# Reading the interface between a minibinder and a DUF4354 protein

The binder covers a sheet on a DUF4354 family protein from Gammaproteobacteria. Its first strand pairs with one target strand, a loop follows another, and its third helix lies across the surface between them.

Target sequence: MYATEKSHGSISIGTNNAYTKTFDIALAKLSGGDIDLSKMCLKAYGRNNQVFNADTVDEALLSGVLKQGGMVKGIAVFADNNDAVLDATLVKISDNCH

Starting binder, 91 residues: DEILPIRFNFYDAEDGFSSTLEFEVTKKKLEKIKRKFRRILKRNGYRNSEKTRAEIANLAKELISGSGQPTIKSEEMAEELMIALFGVKKQ

Computed backbone of the complex, before any changes:
């Protein structure tokens, strides 16, 4: 999986703050068996083992079965009230989507 | 009706430019737009498509309409604005 920053943002709403980061994502299945993307979620990893769940994800990234040799592309947006989400540079697909 | 000041800073990594929106919105209008935004996401299972992104961009334009604000420059800017406003859950 390749994830590249596309954009980021910050907002002030009265005394409250929130932060966003958008990744351009390419997921390729280079080896192994097929993956059922519909059962997966995207996680971003920041400093100190911080984990962020995606707030929105393009449907192509989480739909259908990705066969060996296949690739899907799309964007995903991560948001948090803490600016630590802006330090996230690694995105992984996960089957742990509590 | 309470008026909330909003300041949104956006960085586009593809062109290296920053943008800032500053505007005010009544609490009633903010709640109206929030309900519309959450309905769009819920209808689509919190997964985006080209149609969903366009709907979100139109809502962002509705939110800032009448405030004399600079133009929202992209669908990414619109989506990040809306998610920053309405998408973050407090833990």

All structures and binding effects here are computed, not measured. Each round changes three binder residues in the template, the best design so far, so no change can be judged alone.

## Round 1

Judge the variant with leucine in place of Asn48, histidine in place of Glu80 and leucine in place of Ala84: does binding drop?

Prediction: Yes, steeply. Both leucines add packing, and His80 still hydrogen-bonds to target Ser7, Thr20 and Thr22. However, it loses glutamate's bond to the target's Gly9 backbone, so the ring may fit this polar site poorly.

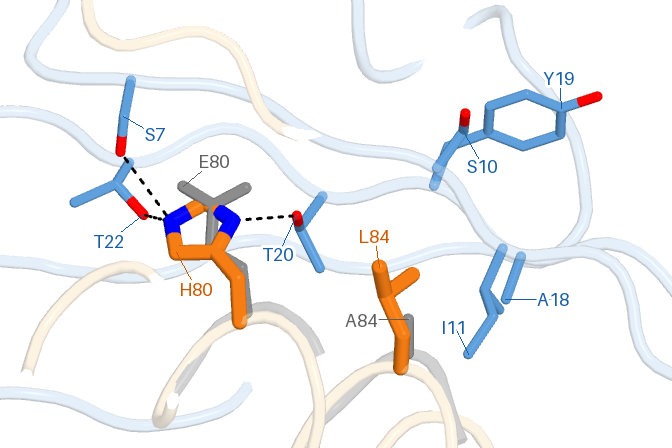
Histidine at 80 and leucine at 84 near target Ser7, Ile11 and Thr20, with old side chains gray, new ones orange and target residues blue. Here and below, any dashes link polar atoms that lie close in one sampled model; the text counts only contacts that most of the models share.

## Round 2

True or false: glutamine in place of Glu14, glutamate in place of Arg47 and lysine in place of Val88 make a weaker binder.

Prediction: True, it becomes weaker. Gln14 trades a salt bridge with target Lys6 for a hydrogen bond to Asp24. Loop positions 47 and 88 lose steady contact, and target Glu59, formerly against the arginine, may repel the glutamate.

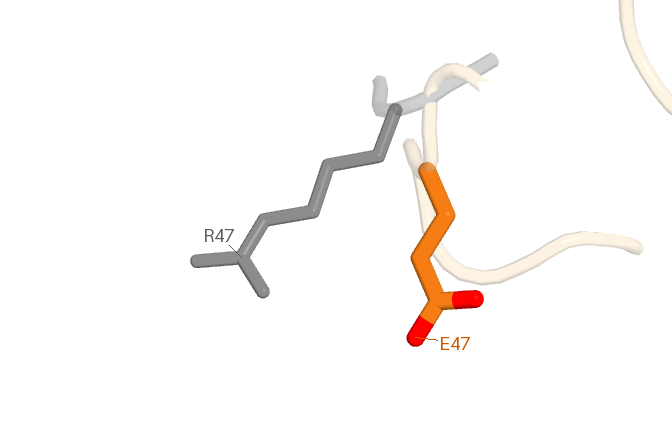
Glutamate at 47, with the old binder overlaid on the new pose and no target residue close enough to draw.

## Round 3

With serine in place of Arg7, valine in place of Leu81 and leucine in place of Val88, is binding stronger or weaker?

Prediction: Weaker. Ser7 keeps the binder's backbone pairing, and position 81 remains peripheral. Leu88 reaches target Ala18 but leaves Asn81, while binder Arg47 loses target Leu62, perhaps reflecting a shifted fit.

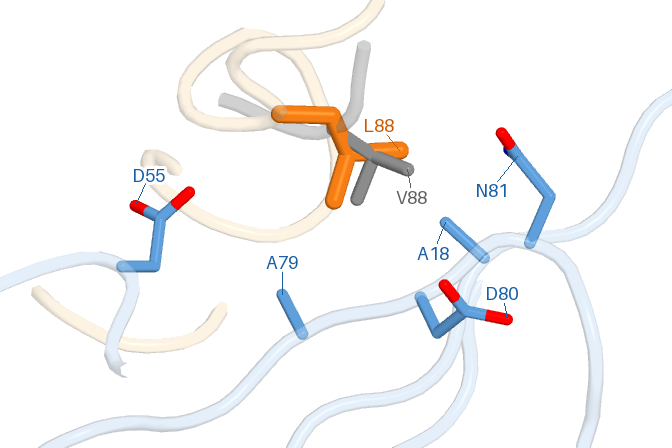
Leucine at 88 near target Ala18, Ala79 and Asp80.

## Round 4

True or false: aspartate in place of both Glu76 and Glu79, with leucine in place of Ala84, costs some binding.

Prediction: True, binding is lost. Asp76 keeps the salt bridge to target Lys6, and Leu84 again packs broadly. Asp79, one carbon shorter than glutamate, apparently cannot reach target Thr56 or Val77.

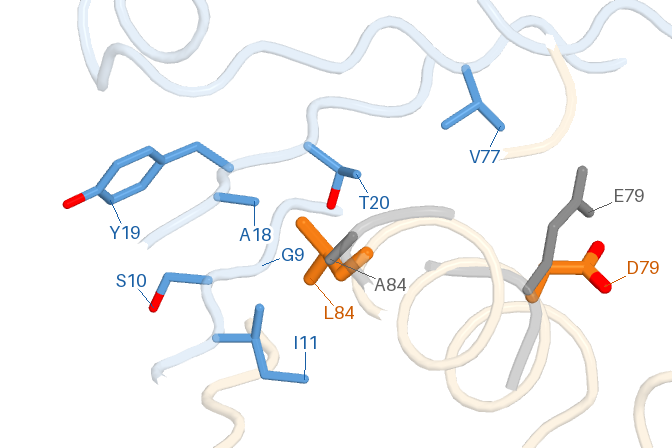
Leucine at 84 and aspartate at 79 with target Ile11, Thr20 and Val77.

## Round 5

Can you tell whether tryptophan in place of Pro5, serine in place of Phe10 and asparagine in place of Ala13 damage the interface?

Prediction: Yes, binding likely suffers badly. Trp5 and Asn13 add hydrogen bonds to the target backbone, but Ser10 loses phenylalanine's packing on target Ser7. That ring may help seat the binder's strand.

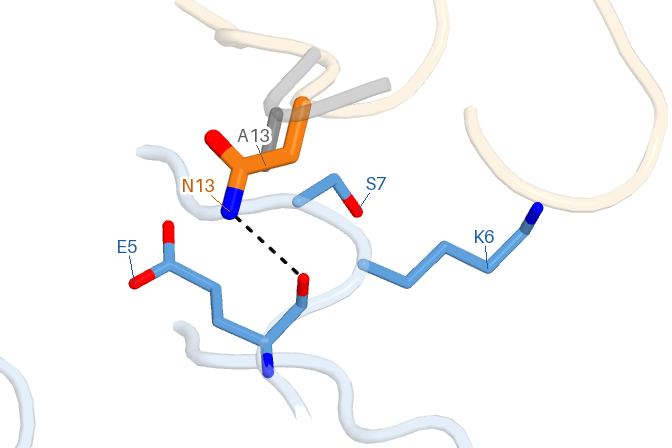
Asparagine at 13 beside target Glu5, Lys6 and Ser7.

## Round 6

Consider threonine in place of Ser49, asparagine in place of Glu76 and arginine in place of Ile83: does binding drop?

Prediction: Yes, it drops. Position 49 hardly participates, but Asn76 exchanges the salt bridge to target Lys6 for a hydrogen bond to Ser7. Arg83 bonds to target Thr56 while abandoning Asp55 and Val77, suggesting that compact hydrophobic packing serves better here.

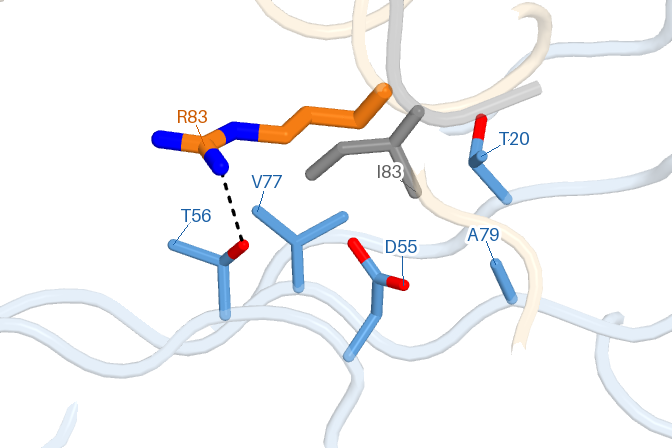
Arginine at 83 near target Asp55, Thr56 and Val77.

## Round 7

True or false: tyrosine in place of Asn48, aspartate in place of Glu76 and serine in place of Ile83 weaken the binder.

Prediction: True, it weakens. Tyr48 preserves the loop's backbone bonds, and Asp76 its salt bridge. Little Ser83 hydrogen-bonds to target Asp55 but gives up isoleucine's packing, probably leaving a gap under the helix.

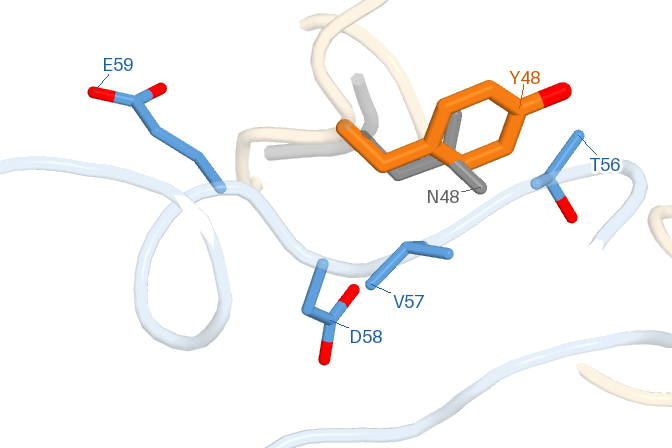
Tyrosine at 48 along target Thr56 to Glu59.

## Round 8

Pick the word for binding with arginine in place of Leu41 and leucine in place of both Asn48 and Ala84: stronger or weaker?

Prediction: Stronger, and this becomes the template. Arg41, in the first helix, replaces simple packing with a salt bridge to target Asp55 and a hydrogen bond to Thr56. Leu48 packs against target Thr56, Val57 and Ile75. Leu84 covers target Ser10, Ile11 and Ala18 through Thr20, where alanine reached only Ile11.

Both leucines also appear in round 1, so the difference lies in gaining Arg41, keeping Glu80, or both.

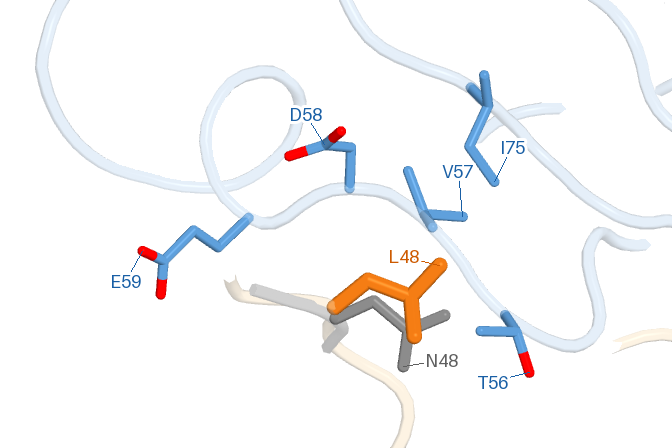
Leucine at 48 with target Thr56, Val57 and Ile75.

## Round 9

True or false: phenylalanine in place of Tyr11, asparagine in place of Arg47 and leucine in place of Glu80 sacrifice some binding.

Prediction: True, some is lost. Phe11 retains its contacts with target His8, but short Asn47 only grazes Glu59 and Leu62. Leu80 cannot hydrogen-bond through its side chain, probably leaving the target's serine and threonine hydroxyls unsatisfied.

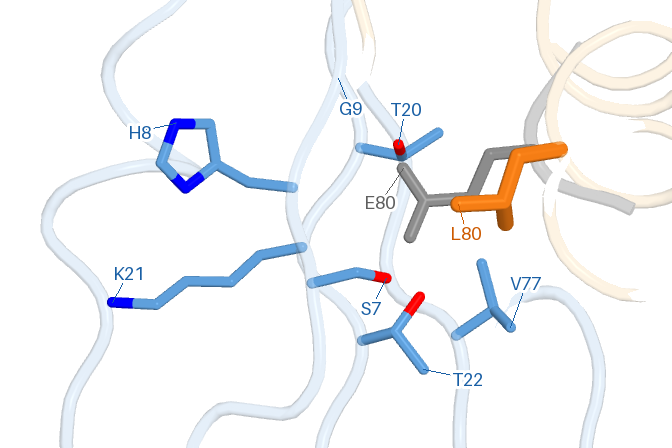
Leucine at 80 with target Ser7, Thr20, Thr22 and Val77.

## Round 10

Would you say that tyrosine in place of Asp12, glycine in place of Leu81 and methionine in place of Ile83 harm the interface?

Prediction: Yes, binding likely suffers greatly. Tyr12 gains packing on target Ser7, but Met83 loses Thr20 and Val77, so being hydrophobic seems insufficient there. Glycine at 81 may also loosen the helix.

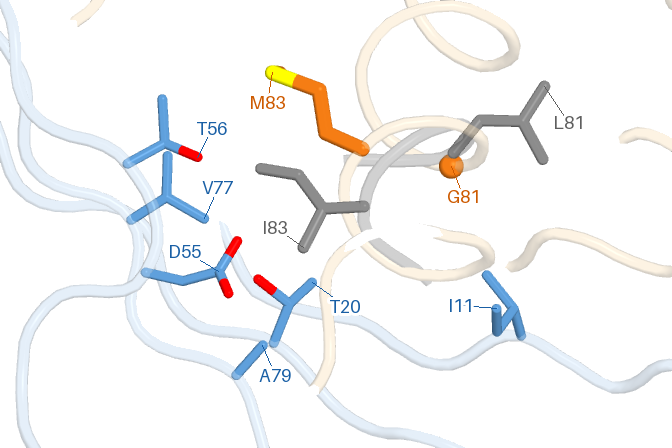
Methionine at 83 and glycine at 81 with target Ile11, Asp55 and Val77.

## Round 11

Judge phenylalanine in place of Tyr46, tyrosine in place of Arg53 and isoleucine in place of Leu84: does binding fall?

Prediction: Yes, sharply. Phe46 and Ile84 keep their predecessors' target partners, and Tyr53 loses only a marginal contact with target Ile75. The contacts do not explain so large a fall.

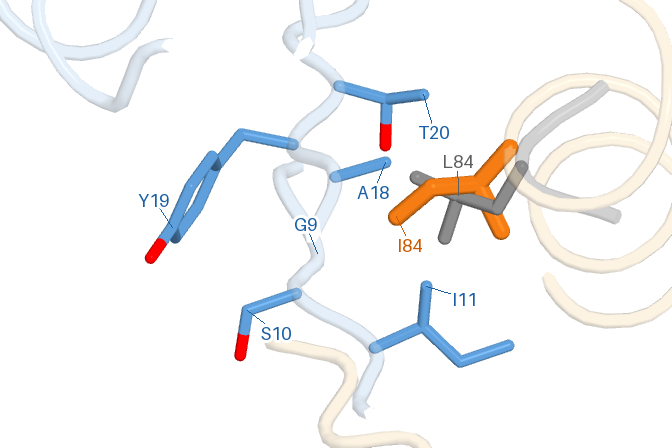
Isoleucine at 84 against target Ile11 and Ala18 to Thr20.

## Round 12

True or false: leucine in place of Asp12, phenylalanine in place of Leu84 and glutamate in place of Lys89 give a weaker binder.

Prediction: True, much weaker. Leu12 packs on target Lys6, but binder Glu14 loses its salt bridge there. Glu89 drifts from target Asn81. Phe84 adds target Gly9 to its partners, though its bulk may crowd the helix.

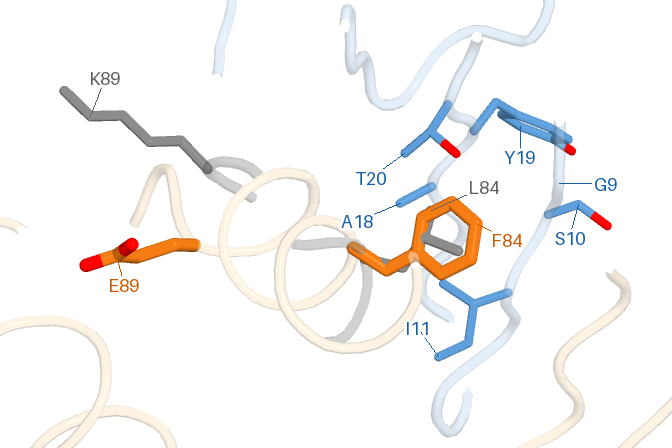
Phenylalanine at 84 and glutamate at 89, with target Gly9, Ile11 and Thr20.

## Round 13

Stronger or weaker: how is binding with glutamine in place of Asp12, leucine in place of Glu76 and isoleucine in place of Leu84?

Prediction: Weaker. All three keep similar contacts, yet binder Glu14 again loses target Lys6. Removing two nearby acids may make the binder less welcoming to that lysine.

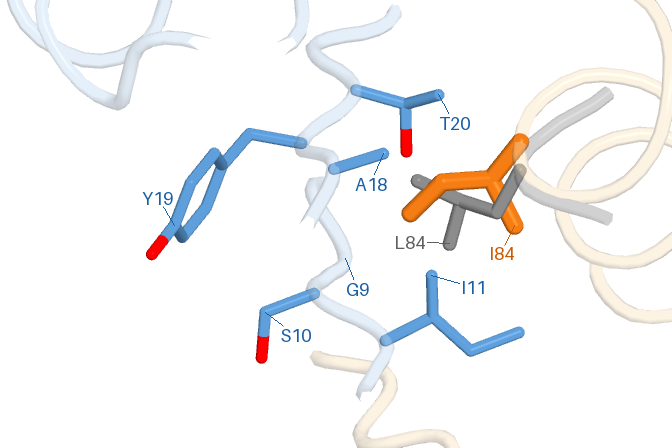
Isoleucine at 84 beside target Ser10, Ile11 and Tyr19.

## Round 14

True or false: threonine in place of Asp12, phenylalanine in place of Leu84 and proline in place of Gly87 cost binding.

Prediction: True, a great deal. Thr12 stays peripheral, but binder Glu14's salt bridge disappears again. Phe84 misses target Ser10, Ala18 and Tyr19, which leucine covers, and proline may distort the helix end.

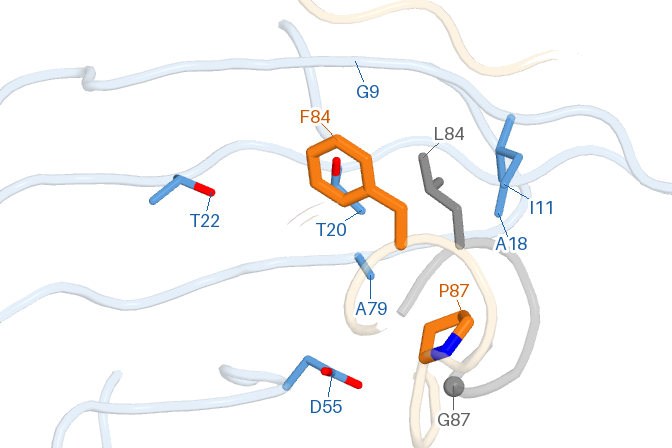
Phenylalanine at 84 and proline at 87 with target Ile11, Thr20 and Asp55.

## Round 15

Can you tell whether glutamate in place of Arg7, tyrosine in place of Phe37 and isoleucine in place of Tyr46 damage the interface?

Prediction: No, binding likely benefits, and this becomes the template. Glu7 keeps the backbone pairing with target Ser12, and Ile46 still packs on Asp55 and pairs with Val57. Tyr37 now brushes target Asp55.

Binder Arg41 moves its hydrogen bond from target Thr56 to the Asp55 backbone, while binder Glu79 bonds to Thr56. The gain may come from this resettling of neighbours.

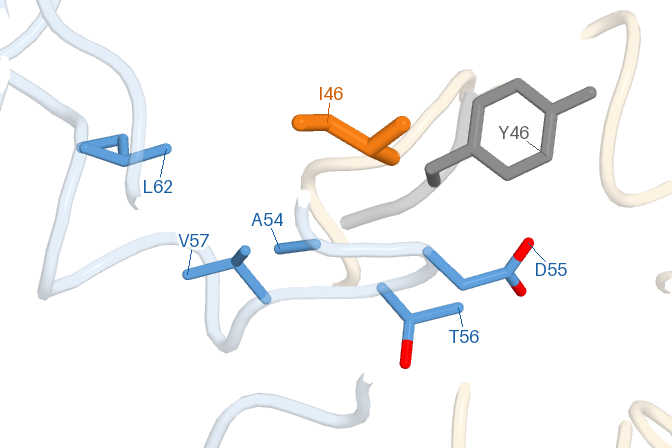
Isoleucine at 46 beside target Asp55, Thr56 and Val57.

## Round 16

Consider glutamate in place of Tyr11, lysine in place of Leu30 and glycine in place of Lys90: does binding drop?

Prediction: No, it holds about steady, and the template stays. Glu11 adds a hydrogen bond to target His8, Lys30 grazes Ile13, and Gly90's backbone bonds to Asn16. Losing binder Glu14's salt bridge may offset these gains.

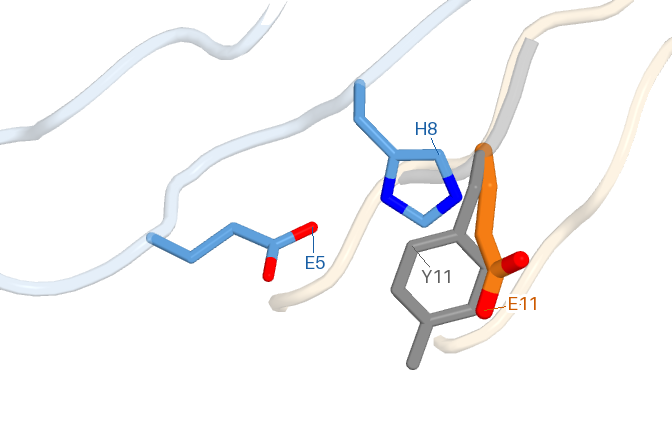
Glutamate at 11 near target Glu5 and His8.

## Round 17

True or false: lysine in place of both Ala13 and Ser65, with glycine in place of Lys90, weakens the binder.

Prediction: False; binding barely shifts, and the template stays. Lys13 preserves the backbone bond to target Lys6 and the packing on Glu5. Positions 65 and 90 make no lasting target contact before or after.

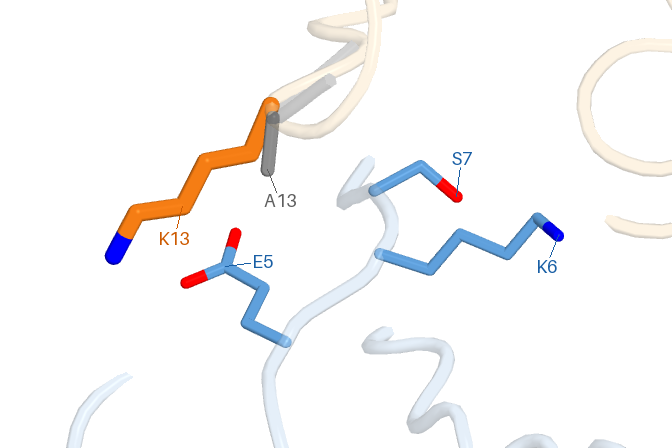
Lysine at 13 beside target Glu5, Lys6 and Ser7.

## What this target wants

The best design comes from round 15 and carries Glu7, Tyr37 and Ile46 along with round 8's Arg41, Leu48 and Leu84. It is predicted to bind far better than the start, with a confidently modelled interface.

Final binder: DEILPIEFNFYDAEDGFSSTLEFEVTKKKLEKIKRKYRRIRKRNGIRLSEKTRAEIANLAKELISGSGQPTIKSEEMAEELMILLFGVKKQ

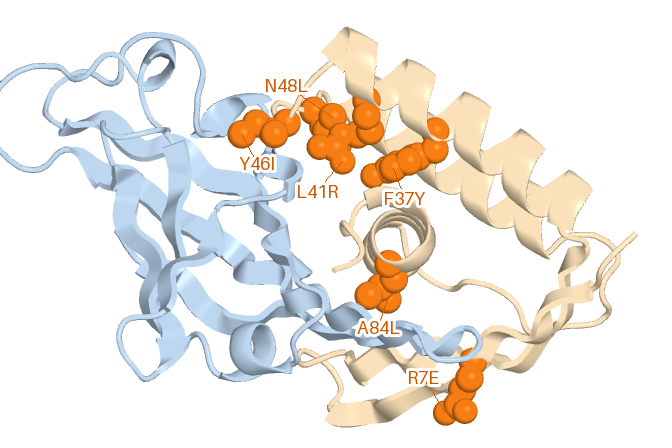
The final complex, target pale blue and binder pale orange, with side chains that differ from the start as orange spheres.

The predictions favor backbone pairing on both sides of the site: binder positions 7, 9, 11 and 13 along target Lys6 to Ser12, and positions 46 and 48 along Val57 and Glu59.

Between them, they favor medium-sized hydrophobic side chains: binder Ile83 on target Val77, Leu84 over Ile11 and Ala18 to Thr20, and Val88 by Ala79. Charged residues with enough reach surround these: binder Glu80 among target Ser7, Thr20 and Thr22, Glu79 at Thr56, Glu14 and Glu76 at Lys6, Arg41 at Asp55, and Arg47 by Glu59 and Leu62.

Although changes are only tested in groups, the predictions argue against replacing binder Asp12, Arg47, Glu80 or Ile83, shortening Glu79, putting phenylalanine or isoleucine at 84, or introducing glycine or proline into the third helix.